Interviewer: The target is the chitin-binding type-3 domain-containing protein from Corynebacterium, and the binder is an antibody Fv.

Target sequence: MATLEEVQQAAQTLPDGDLRTLRTWITTTEFPRREAAPQIEQAEAELVAQLQEQHPELAPDYATDVEVAETLEDLFAKLPAWVQPTSKASAYPPMSLVKHSERAYRARRLTDKEPGTPFDGWEDVTAHYLRPELIADGNDPEVDTDAPGLITEPEETTPAPMAQPWKAGEWYSAGELALDNGVAYVSQRLHRATENTRPSTEAKEWRPLPA

Starting Fv, heavy then light variable domain: VH: QVQLQQSDAELVKPGASVKISCKASGYTFINDEIHWVKQKPEQGLEWIGYIQPWRGSTKYNEKFKGKATLTADKSSSTAYMQLNSLTSEDSAVYFCKMESQDYWGQGTTLTVSS VL: DIVMTQSQKFMSTSLGNRVSVTCKASQNVGNNVAWFQQKPGQSPKTLIYSASNRASGVPDRFTGSGSGTDFTLTINNVQSEDLAEYFCQQDIVGLVTFGGGTKLEIK

Predicted structure:
């Protein structure tokens, strides 16, 4: 799977003529192909839908709706396992729900691909359908962020290097960055900054980022 | 380019029914959920329900069961919301929205007045 | 039903400042929270989905954070075009509820 950066680097090595040819192909061929793709995809899906309606034995086993579960075990008990379709006529319709490799997946288009592979048409929805039990009385509050953080980890790759200087009087949210005395800190919870909550002197509100 | 084009504003009398349309273009209509949202003036947003066009599956906010009926026409890529037994409380702007992509319709203003 | 509470109904700030809009869910919703911007006379626009992912075309000065019950939309380097109302939304298992909204004024 090529990244934009990889493609840009490769393009820098092309002779001018080849680079102009690539530009022309993009504008006259690749973009028009992508523009038509939704209509072609819908027509194909309509045909498969008709086949599966007329011949229900062709349809794969999938769920169409499932209730929130408190545990992974309960969630997976409600979901059929993904099975490799034997033909396009047995592809999974849009919005099919299945389990695969200890995850829950929802089809975002008609797909005969294996969930968890590139361009497979599946969305991982495990966290969407999993609601960890809240501890109503505070009996055991250890489940606040540990498990959901693993499933829902933030993808903060771009703005993370640019923590802004901490400022008294500002509101800071959980996960927000501030720079204090040259050290980056992450706010642990929503709070309004005061001199008593400065990151370098108040550990309760702030946690230093690793170097 | 993805677009959701809603039908024009409606002025109707109490007790009537209305059917608001939401025509999608530039994406594969059957791959998504179409959600409907109510917004009264100077008030927040209220979710009505959704339809999954692939098989016509619907889910409704309990408050709107019996009030709203959601349908979809796959061949025209159009979702519909019918509102029945209209009262002045139904006067609002109604939006359709795609679940998986960040597109909202332009809104349809419904005025229920005698 | 899951209630989404935005305790600050109005906020006022100056250009270039940082502002944080908060949202609290009555139950654990994991990361199933979205943030919307609605400018006067316009349809809502998605800013953040899945608690922390920016929607396409949204400036990186908008950040979302939180999980479970406490969520925050942060606007760094506030611009004049950020004058709007901001809503949070949860949609765990397709049962959608919205926060009451927070109106941001730029002075």
């Amino acid at each position: 799977m090529a990244t934009l950066e990889e493609v840009q680097q490769a393009a820098q090595t092309l002779p001018d003529g080849d680079l102009r040819t690539l530009r022309t192909w993009i504008t006259t061929t690749e973009f028009p192909r992508r523009e038509a793709a939704p209509q072609i995809e819908q027509a194909e899906a309509e045909l498969v839908a008709q086949l599966q309606e007329q011949h229900p034995e062709l349809a794969p086993d999938y769920a169409t709706d499932v209730e929130v579960a408190e545990t992974l075990e309960d969630l997976f008990a409600k979901l059929p396992a993904w099975v490799q379709p034997t033909s396009k006529a047995s592809a999974y319709p849009p919005m099919s729900l299945v389990k695969h490799s200890e995850r829950a997946y929802r089809a975002r288009r008609l797909t005969d691909k294996e969930p968890g592979t590139p361009f497979d048409g599946w969305e991982d929805v495990t966290a969407h359908y999993l609601r960890p039990e809240l501890i109503a009385d505070g009996n055991d509050p250890e489940v606040d962020t540990d498990a959901p953080g693993l499933i829902t980890e933030p993808e903060e790759t771009t703005p993370a290097p640019m923590a802004q200087p901490w400022k008294a009087g500002e509101w800071y949210s959980a996960g927000e960055l501030a720079l204090d005395n040259g050290v980056a800190y992450v706010s642990q919870r929503l709070h309004r900054a005061t001199e008593n909550t400065r990151p370098s002197t108040e550990a309760k509100e702030w946690r230093p980022l690793p170097a | 380019q993805v677009q959701l084009q809603q039908s024009d504003a409606e002025l109707v009398k109490p007790g009537a029914s209305v059917k608001i349309s939401c025509k999608a273009s530039g994406y594969t209509f059957i791959n998504d959920e179409i959600h409907w949202v109510k917004q009264k003036p100077e008030q927040g947003l209220e979710w009505i329900g959704y339809i999954q066009p692939w098989r016509g599956s619907t889910k409704y906010n309990e408050k709107f069961k019996g009030k709203a009926t959601l349908t979809a026409d796959k061949s025209s890529s159009t979702a519909y919301m019918q509102l029945n037994s209209l009262t002045s409380e139904d006067s609002a702007v109604y939006f359709c929205k795609m679940e998986s992509q960040d597109y909202w319709g332009q809104g349809t203003t419904l005025t229920v007045s005698s | 039903d899951i209630v989404m509470t935005q305790s600050q109904k109005f906020m006022s700030t100056s250009l270039g400042n940082r502002v944080s809009v908060t949202c609290k869910a009555s139950q654990n919703v994991g990361n199933n929270v979205a943030w919307f911007q609605q400018k006067p006379g316009q349809s809502p626009k998605t800013l953040i989905y899945s608690a922390s992912n920016r929607a396409s075309g949204v400036p990186d000065r908008f950040t979302g954070s939180g999980s479970g019950t406490d969520f925050t939309l942060t606007i760094n380097n506030v611009q004049s075009e950020d004058l709007a109302e901001y809503f949070c939304q949860q949609d765990i298992v397709g049962l959608v509820t919205f926060g009451g909204g927070t109106k941001l004024e730029i002075k």

Structures and outcomes here are all computed, not measured: each change in binding reflects how a structure prediction model scores that variant's interface.

Take the starting Fv as the reference, number each chain sequentially, and mark the chains H: and L:. The first variant is H:S100R / L:G30N, one change in CDR-H3 and one in CDR-L1. What happens?

Designer: It is predicted to stabilize the complex, a plain gain, so both changes carry forward into a new reference. In the old model H:Ser100 only grazes target Arg108, and L:Gly30 has no steady contact. The new H:Arg100 forms a salt bridge with target Glu123, and its side chain hydrogen-bonds to the backbone of Arg108. There is a cost: it sits near the like charges of Arg106 and Arg108, and H:Glu99 loses its salt bridge with Arg108 as the pose shifts. L:Asn30 still touches nothing steadily. The new pairing with Glu123 probably helps, though the two changes were not separated.

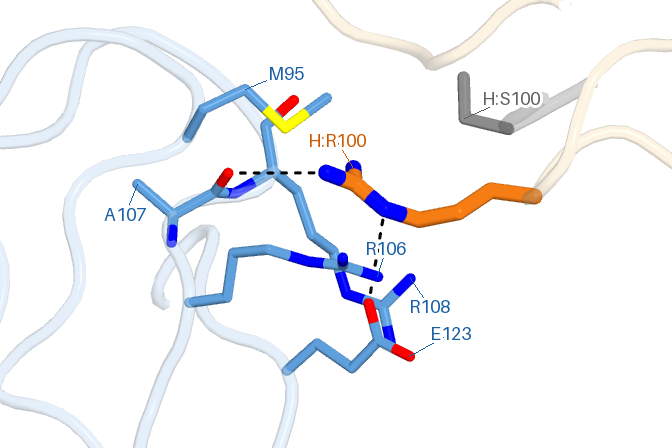
Close-up of H:S100R, with the old side chain in gray, the new one in orange, and target residues including Arg106, Arg108 and Glu123 in blue. Throughout, dashed lines are the polar contacts of just the one model drawn; the discussion ignores those that don't recur across predictions.

Interviewer: Next is H:F29I / L:V93I, in CDR-H1 and CDR-L3. Both swap one hydrophobic residue for another.

Designer: A large predicted loss, and the reference stays. There, H:Phe29 lightly touches target Gln42, while L:Val93 packs against Val68. The variant gets no reliable placement on the target, so there are no new contacts to compare. Isoleucine has less bulk than phenylalanine, which may leave CDR-H1 less well supported, but the change at L:93 could equally be responsible.

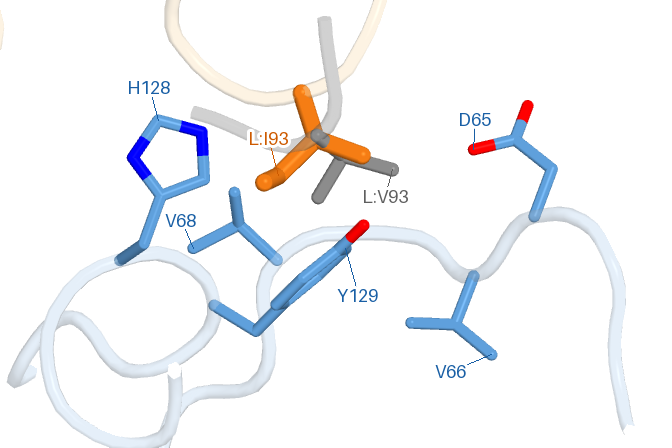
Close-up of L:V93I beside target residues including Val68, His128 and Tyr129.

Interviewer: Now two light-chain changes, L:N32D / L:I92L, in CDR-L1 and CDR-L3.

Designer: This variant is predicted to destabilize the complex strongly, so neither change is kept. In the reference, L:Asn32 makes slight contact with target Ala127 and His128, and L:Ile92 packs on Pro132. The model finds no dependable pose for the variant. Aspartate trades a neutral amide for a negative charge, a possible reason, but leucine arrived at the same time and the blame can't be divided.

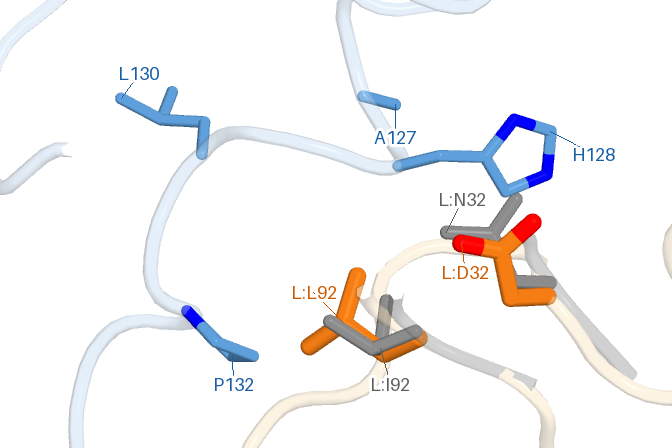
Close-up of L:N32D and L:I92L, laid onto the earlier design's pose, near target Ala127, His128, Leu130 and Pro132.

Interviewer: L:I92L appears again, this time with a CDR-H2 change: H:S57Y / L:I92L.

Designer: Again the predicted loss is large, and the reference is unchanged. H:Ser57 has no steady target contact there, whereas L:Ile92 packs on target Pro132. Once more the modelled pose is too uncertain to read. Leucine is as greasy as isoleucine but branches differently, so shape may matter at L:92. The tyrosine remains a possible cause too.

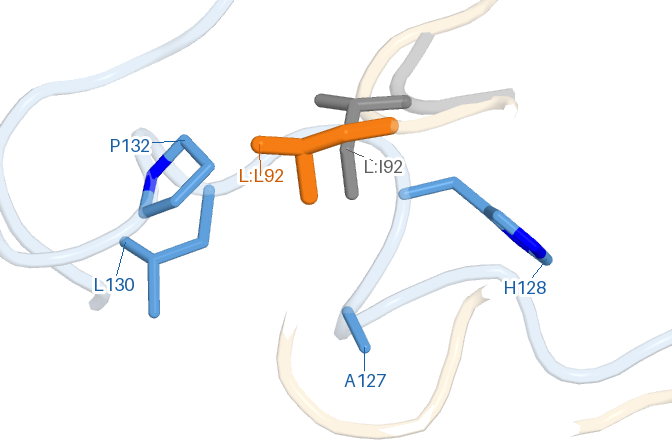
Close-up of L:I92L, laid onto the earlier design's pose, with target Ala127, His128, Leu130 and Pro132.

Interviewer: The heavy chain next: H:I30L / H:D102F, in CDR-H1 and CDR-H3.

Designer: The complex is predicted to be much less stable, and the reference holds. H:Ile30 packs on target Gln42 and Pro94 in that reference; H:Asp102 has no steady contact. No trustworthy interface emerges for the variant. Replacing a small acid with a bulky aromatic could disturb CDR-H3, yet the leucine at H:30 may also contribute.

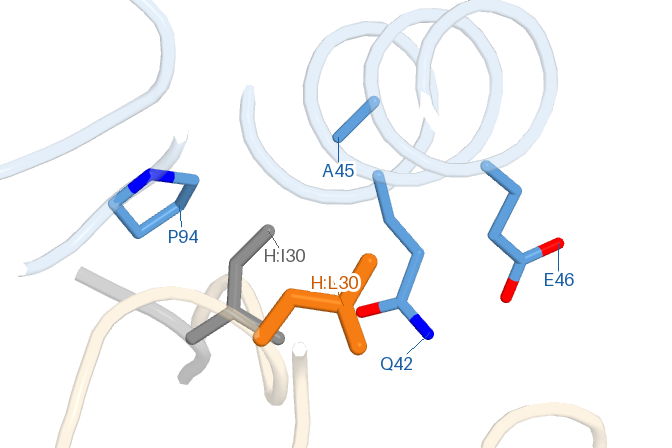
Close-up of H:I30L near target Gln42, Ala45, Glu46 and Pro94.

Interviewer: What about H:Y27W / H:R55I, one change in CDR-H1 and one in CDR-H2?

Designer: Strongly destabilizing, by the prediction, so both are dropped. H:Tyr27 just brushes target Pro38 in the reference, while H:Arg55 lies against Thr64. The variant's placement is unresolved. Isoleucine is shorter than arginine and carries no charge, which may weaken that edge of the interface, but tryptophan at H:27 is not cleared.

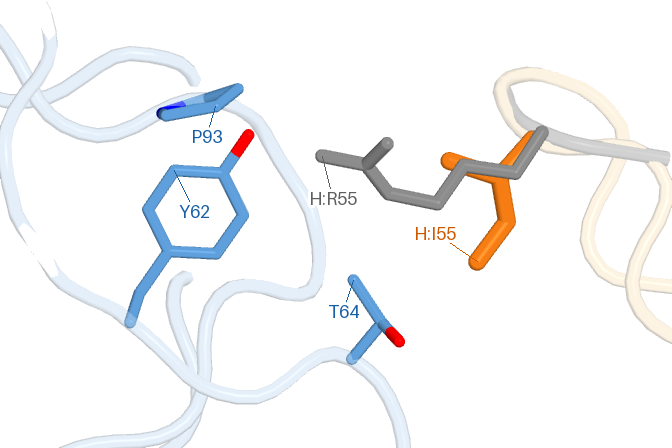
Close-up of H:R55I, laid onto the earlier design's pose, by target Tyr62, Thr64 and Pro93.

Interviewer: H:30 comes up again in H:I30V / L:N31R, paired with a CDR-L1 change.

Designer: There is a large predicted loss here too, and the reference remains. H:Ile30 has its packing on target Gln42 and Pro94 to lose; L:Asn31 has no steady contact. The model can't settle on how the variant sits. Valine is slightly smaller than isoleucine and may fill the space less well, but the new positive charge at L:31 is an equally open explanation.

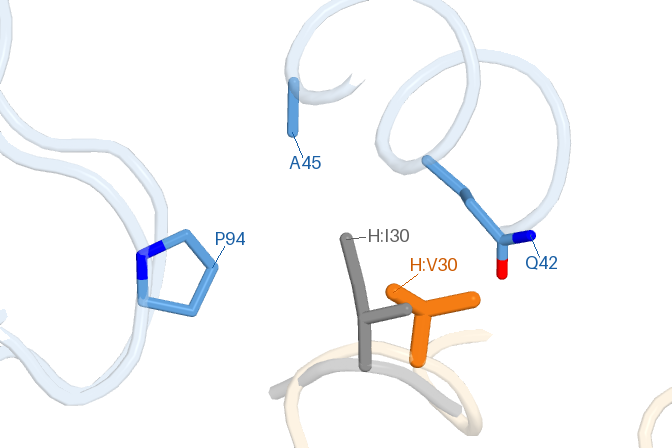
Close-up of H:I30V, laid onto the earlier design's pose, with target Gln42, Ala45 and Pro94.

Interviewer: Then H:G26D / L:N32G, which adds a side chain in CDR-H1 and removes one in CDR-L1.

Designer: Predicted binding falls sharply, and neither change goes forward. In the reference H:Gly26 skims target Pro38, and L:Asn32 lightly meets Ala127 and His128. The variant has no well-defined pose. Glycine at L:32 has no side chain to offer the target, a plausible weakness, though aspartate at H:26 may also upset its loop.

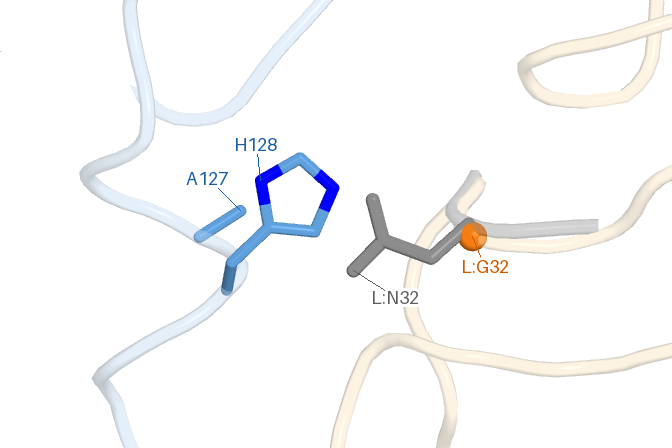
Close-up of L:N32G, laid onto the earlier design's pose, near target Ala127 and His128.

Interviewer: Consider H:R55Y / L:V93L, in CDR-H2 and CDR-L3.

Designer: It is predicted to destabilize the complex by a wide margin, leaving the reference in place. H:Arg55 packs on target Thr64 and L:Val93 on Val68 in that design. For the variant, the model offers no interface worth interpreting. Leucine is bulkier than valine and may not fit the same space, but tyrosine also removes the charge at H:55, so the cause stays open.

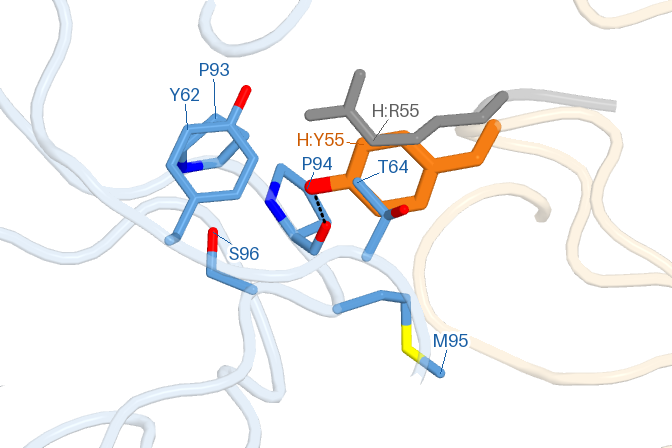
Close-up of H:R55Y among target residues including Tyr62, Thr64, Pro93 and Met95.

Interviewer: H:N31E / H:Q52M changes two heavy-chain positions that both touch the target, in CDR-H1 and CDR-H2.

Designer: The prediction is a large loss, with the reference kept. There, H:Asn31 hydrogen-bonds to target Glu41 and packs on Arg108 and Arg109, while H:Gln52 packs on Met95. The variant's pose is not credible enough to show what replaces these. Glutamate would bring a negative charge near Glu41, which may repel it, although the arginines nearby could offset that. Methionine's share is unknown.

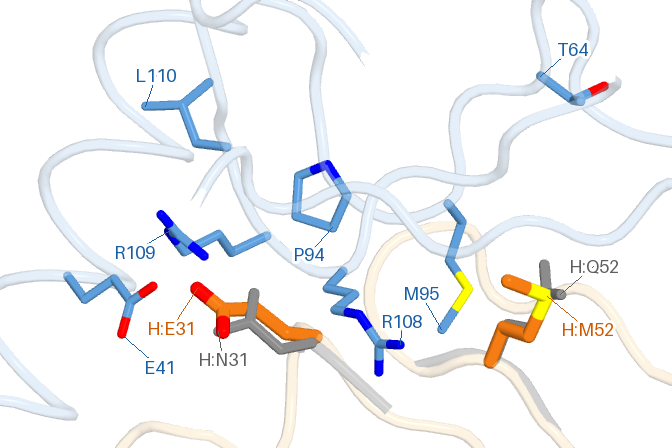
Close-up of H:N31E and H:Q52M, laid onto the earlier design's pose, with target residues including Glu41, Met95, Arg108 and Arg109.

Interviewer: The next pair is H:F29H / L:N28Y, in the first loop of each chain.

Designer: Another strong predicted destabilization; the reference stands. Its H:Phe29 touches target Gln42 lightly, and its L:Asn28 does the same with Pro132, Glu133 and Ile135. No firm docking is predicted for the variant. Tyrosine is far larger than asparagine and may crowd this area, but histidine, smaller and more polar than phenylalanine, could also be at fault.

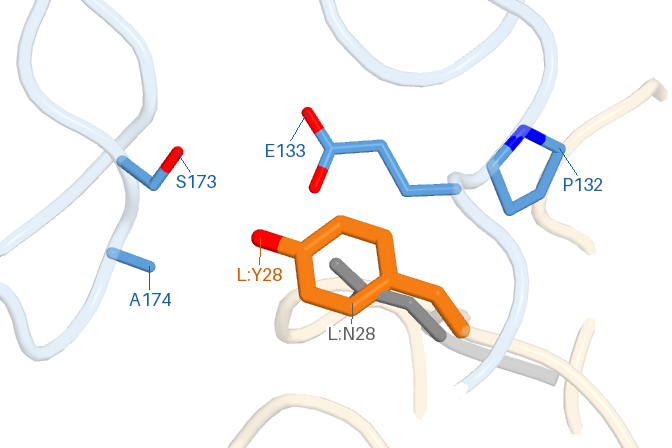
Close-up of L:N28Y, laid onto the earlier design's pose, near target Pro132, Glu133, Ser173 and Ala174.

Interviewer: H:S57Y returns with a different partner in H:T28V / H:S57Y, in CDR-H2 and CDR-H1.

Designer: A large predicted gain, and both changes join the reference. H:Thr28 gives up its hydrogen bond to target Glu41, but H:Val28 still packs on Pro38 and Glu41. Where H:Ser57 had no steady contact, H:Tyr57 packs on Asp65 and hydrogen-bonds to it. The pose shifts as well: H:Asp32 and H:Glu99 now form salt bridges with Arg108, and L:Asn32's side chain hydrogen-bonds to the backbone of Ala127. H:Arg55's packing on Thr64 and L:Ile92's on Pro132 disappear. The added polar and charged contacts plausibly outweigh these losses, but the credit belongs to the pair.

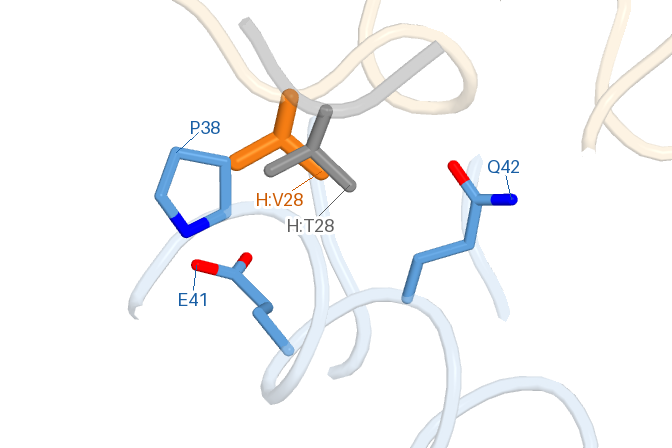
Close-up of H:T28V beside target Pro38, Glu41 and Gln42.

Interviewer: From that reference, H:E33D / L:I92V shortens one side chain in CDR-H1 and another in CDR-L3.

Designer: It is predicted to destabilize the complex severely, so the reference is retained. H:Glu33 has a salt bridge with target Arg106; H:Asp33 loses it and only grazes Met95. L:Ile92 packs on Val68, whereas L:Val92 makes just slight contact with Val68 and Arg131. The whole binding pose differs too. Aspartate's shorter reach may explain the lost salt bridge, but both changes coincide with weaker contacts.

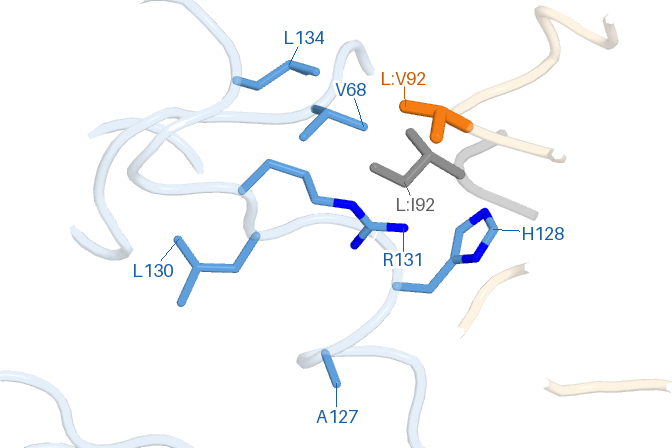
Close-up of L:I92V near target residues including Val68, His128 and Arg131.

Interviewer: And H:D32L / L:Q27K, which removes an acid in CDR-H1 and adds a base in CDR-L1?

Designer: Essentially no predicted change, so the reference is not replaced. H:Asp32's salt bridge with target Arg108 becomes packing by H:Leu32 on the same residue. L:Gln27 packs on Leu134, while L:Lys27 finds no steady contact. In the shifted pose, H:Glu33 and H:Glu99 lose their salt bridges with Arg106, but H:Tyr57 packs on Thr64 and L:Ile92 moves from Val68 to His128. Gains and losses may roughly cancel.

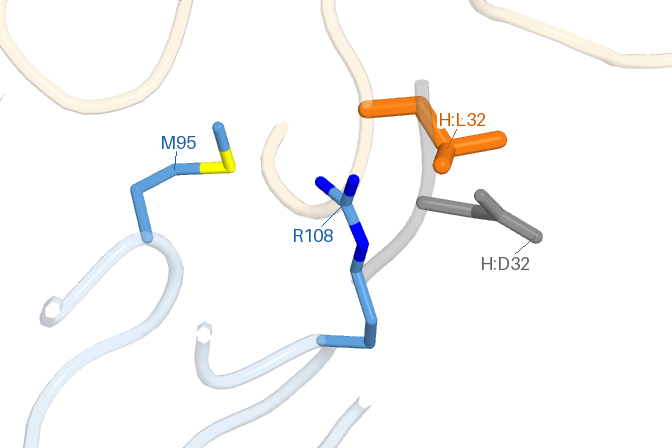
Close-up of H:D32L with target Met95 and Arg108.

Interviewer: Which design is best overall?

Designer: The one with H:T28V / H:S57Y / H:S100R / L:G30N, predicted to bind far better than the starting Fv.

Final Fv, heavy then light: VH: QVQLQQSDAELVKPGASVKISCKASGYVFINDEIHWVKQKPEQGLEWIGYIQPWRGYTKYNEKFKGKATLTADKSSSTAYMQLNSLTSEDSAVYFCKMERQDYWGQGTTLTVSS VL: DIVMTQSQKFMSTSLGNRVSVTCKASQNVNNNVAWFQQKPGQSPKTLIYSASNRASGVPDRFTGSGSGTDFTLTINNVQSEDLAEYFCQQDIVGLVTFGGGTKLEIK

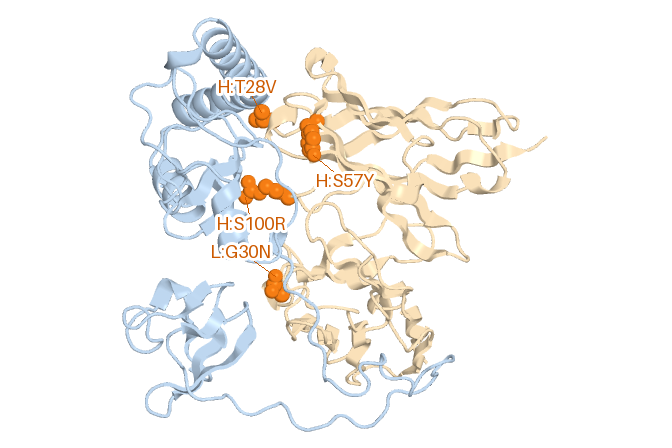
The whole final complex, with the target in pale blue, the binder in pale orange, and the side chains that differ from the start as orange spheres.

Interviewer: So what does this target want from a binder?

Designer: The predictions favor matching its charges. Acids at H:33 and H:99 suit target Arg106 and Arg108, and the trial at H:33 hints that glutamate's length matters. At H:32, aspartate and leucine come out level, given the accompanying L:27 change. Arginine at H:100 pairs with Glu123, while H:Tyr57 and H:Lys59 both engage Asp65.

Hydrophobic contacts matter too. H:Trp54 covers Ala45, Ala49, Pro93 and Pro94, and H:Ile30 packs on Gln42 and Pro94. At H:28, valine works without threonine's hydrogen bond, at least alongside H:Tyr57. On the light chain, L:Ile92 and L:Val93 favor compact hydrophobic side chains by Val68, His128 and Tyr129, and L:Asn32 supplies a polar side chain to Ala127 and His128. In the final model L:Asn30 also reaches Ala127, Leu130 and Pro132.

As for what to avoid, be wary of even conservative swaps at H:29, H:30, L:92 and L:93, of losing the arginine at H:55, and of replacing L:Asn32. Every variant with those changes scores far worse, but always with a second change present. The case against leucine at L:92 is somewhat stronger, because its partner H:S57Y later appears in a large predicted gain.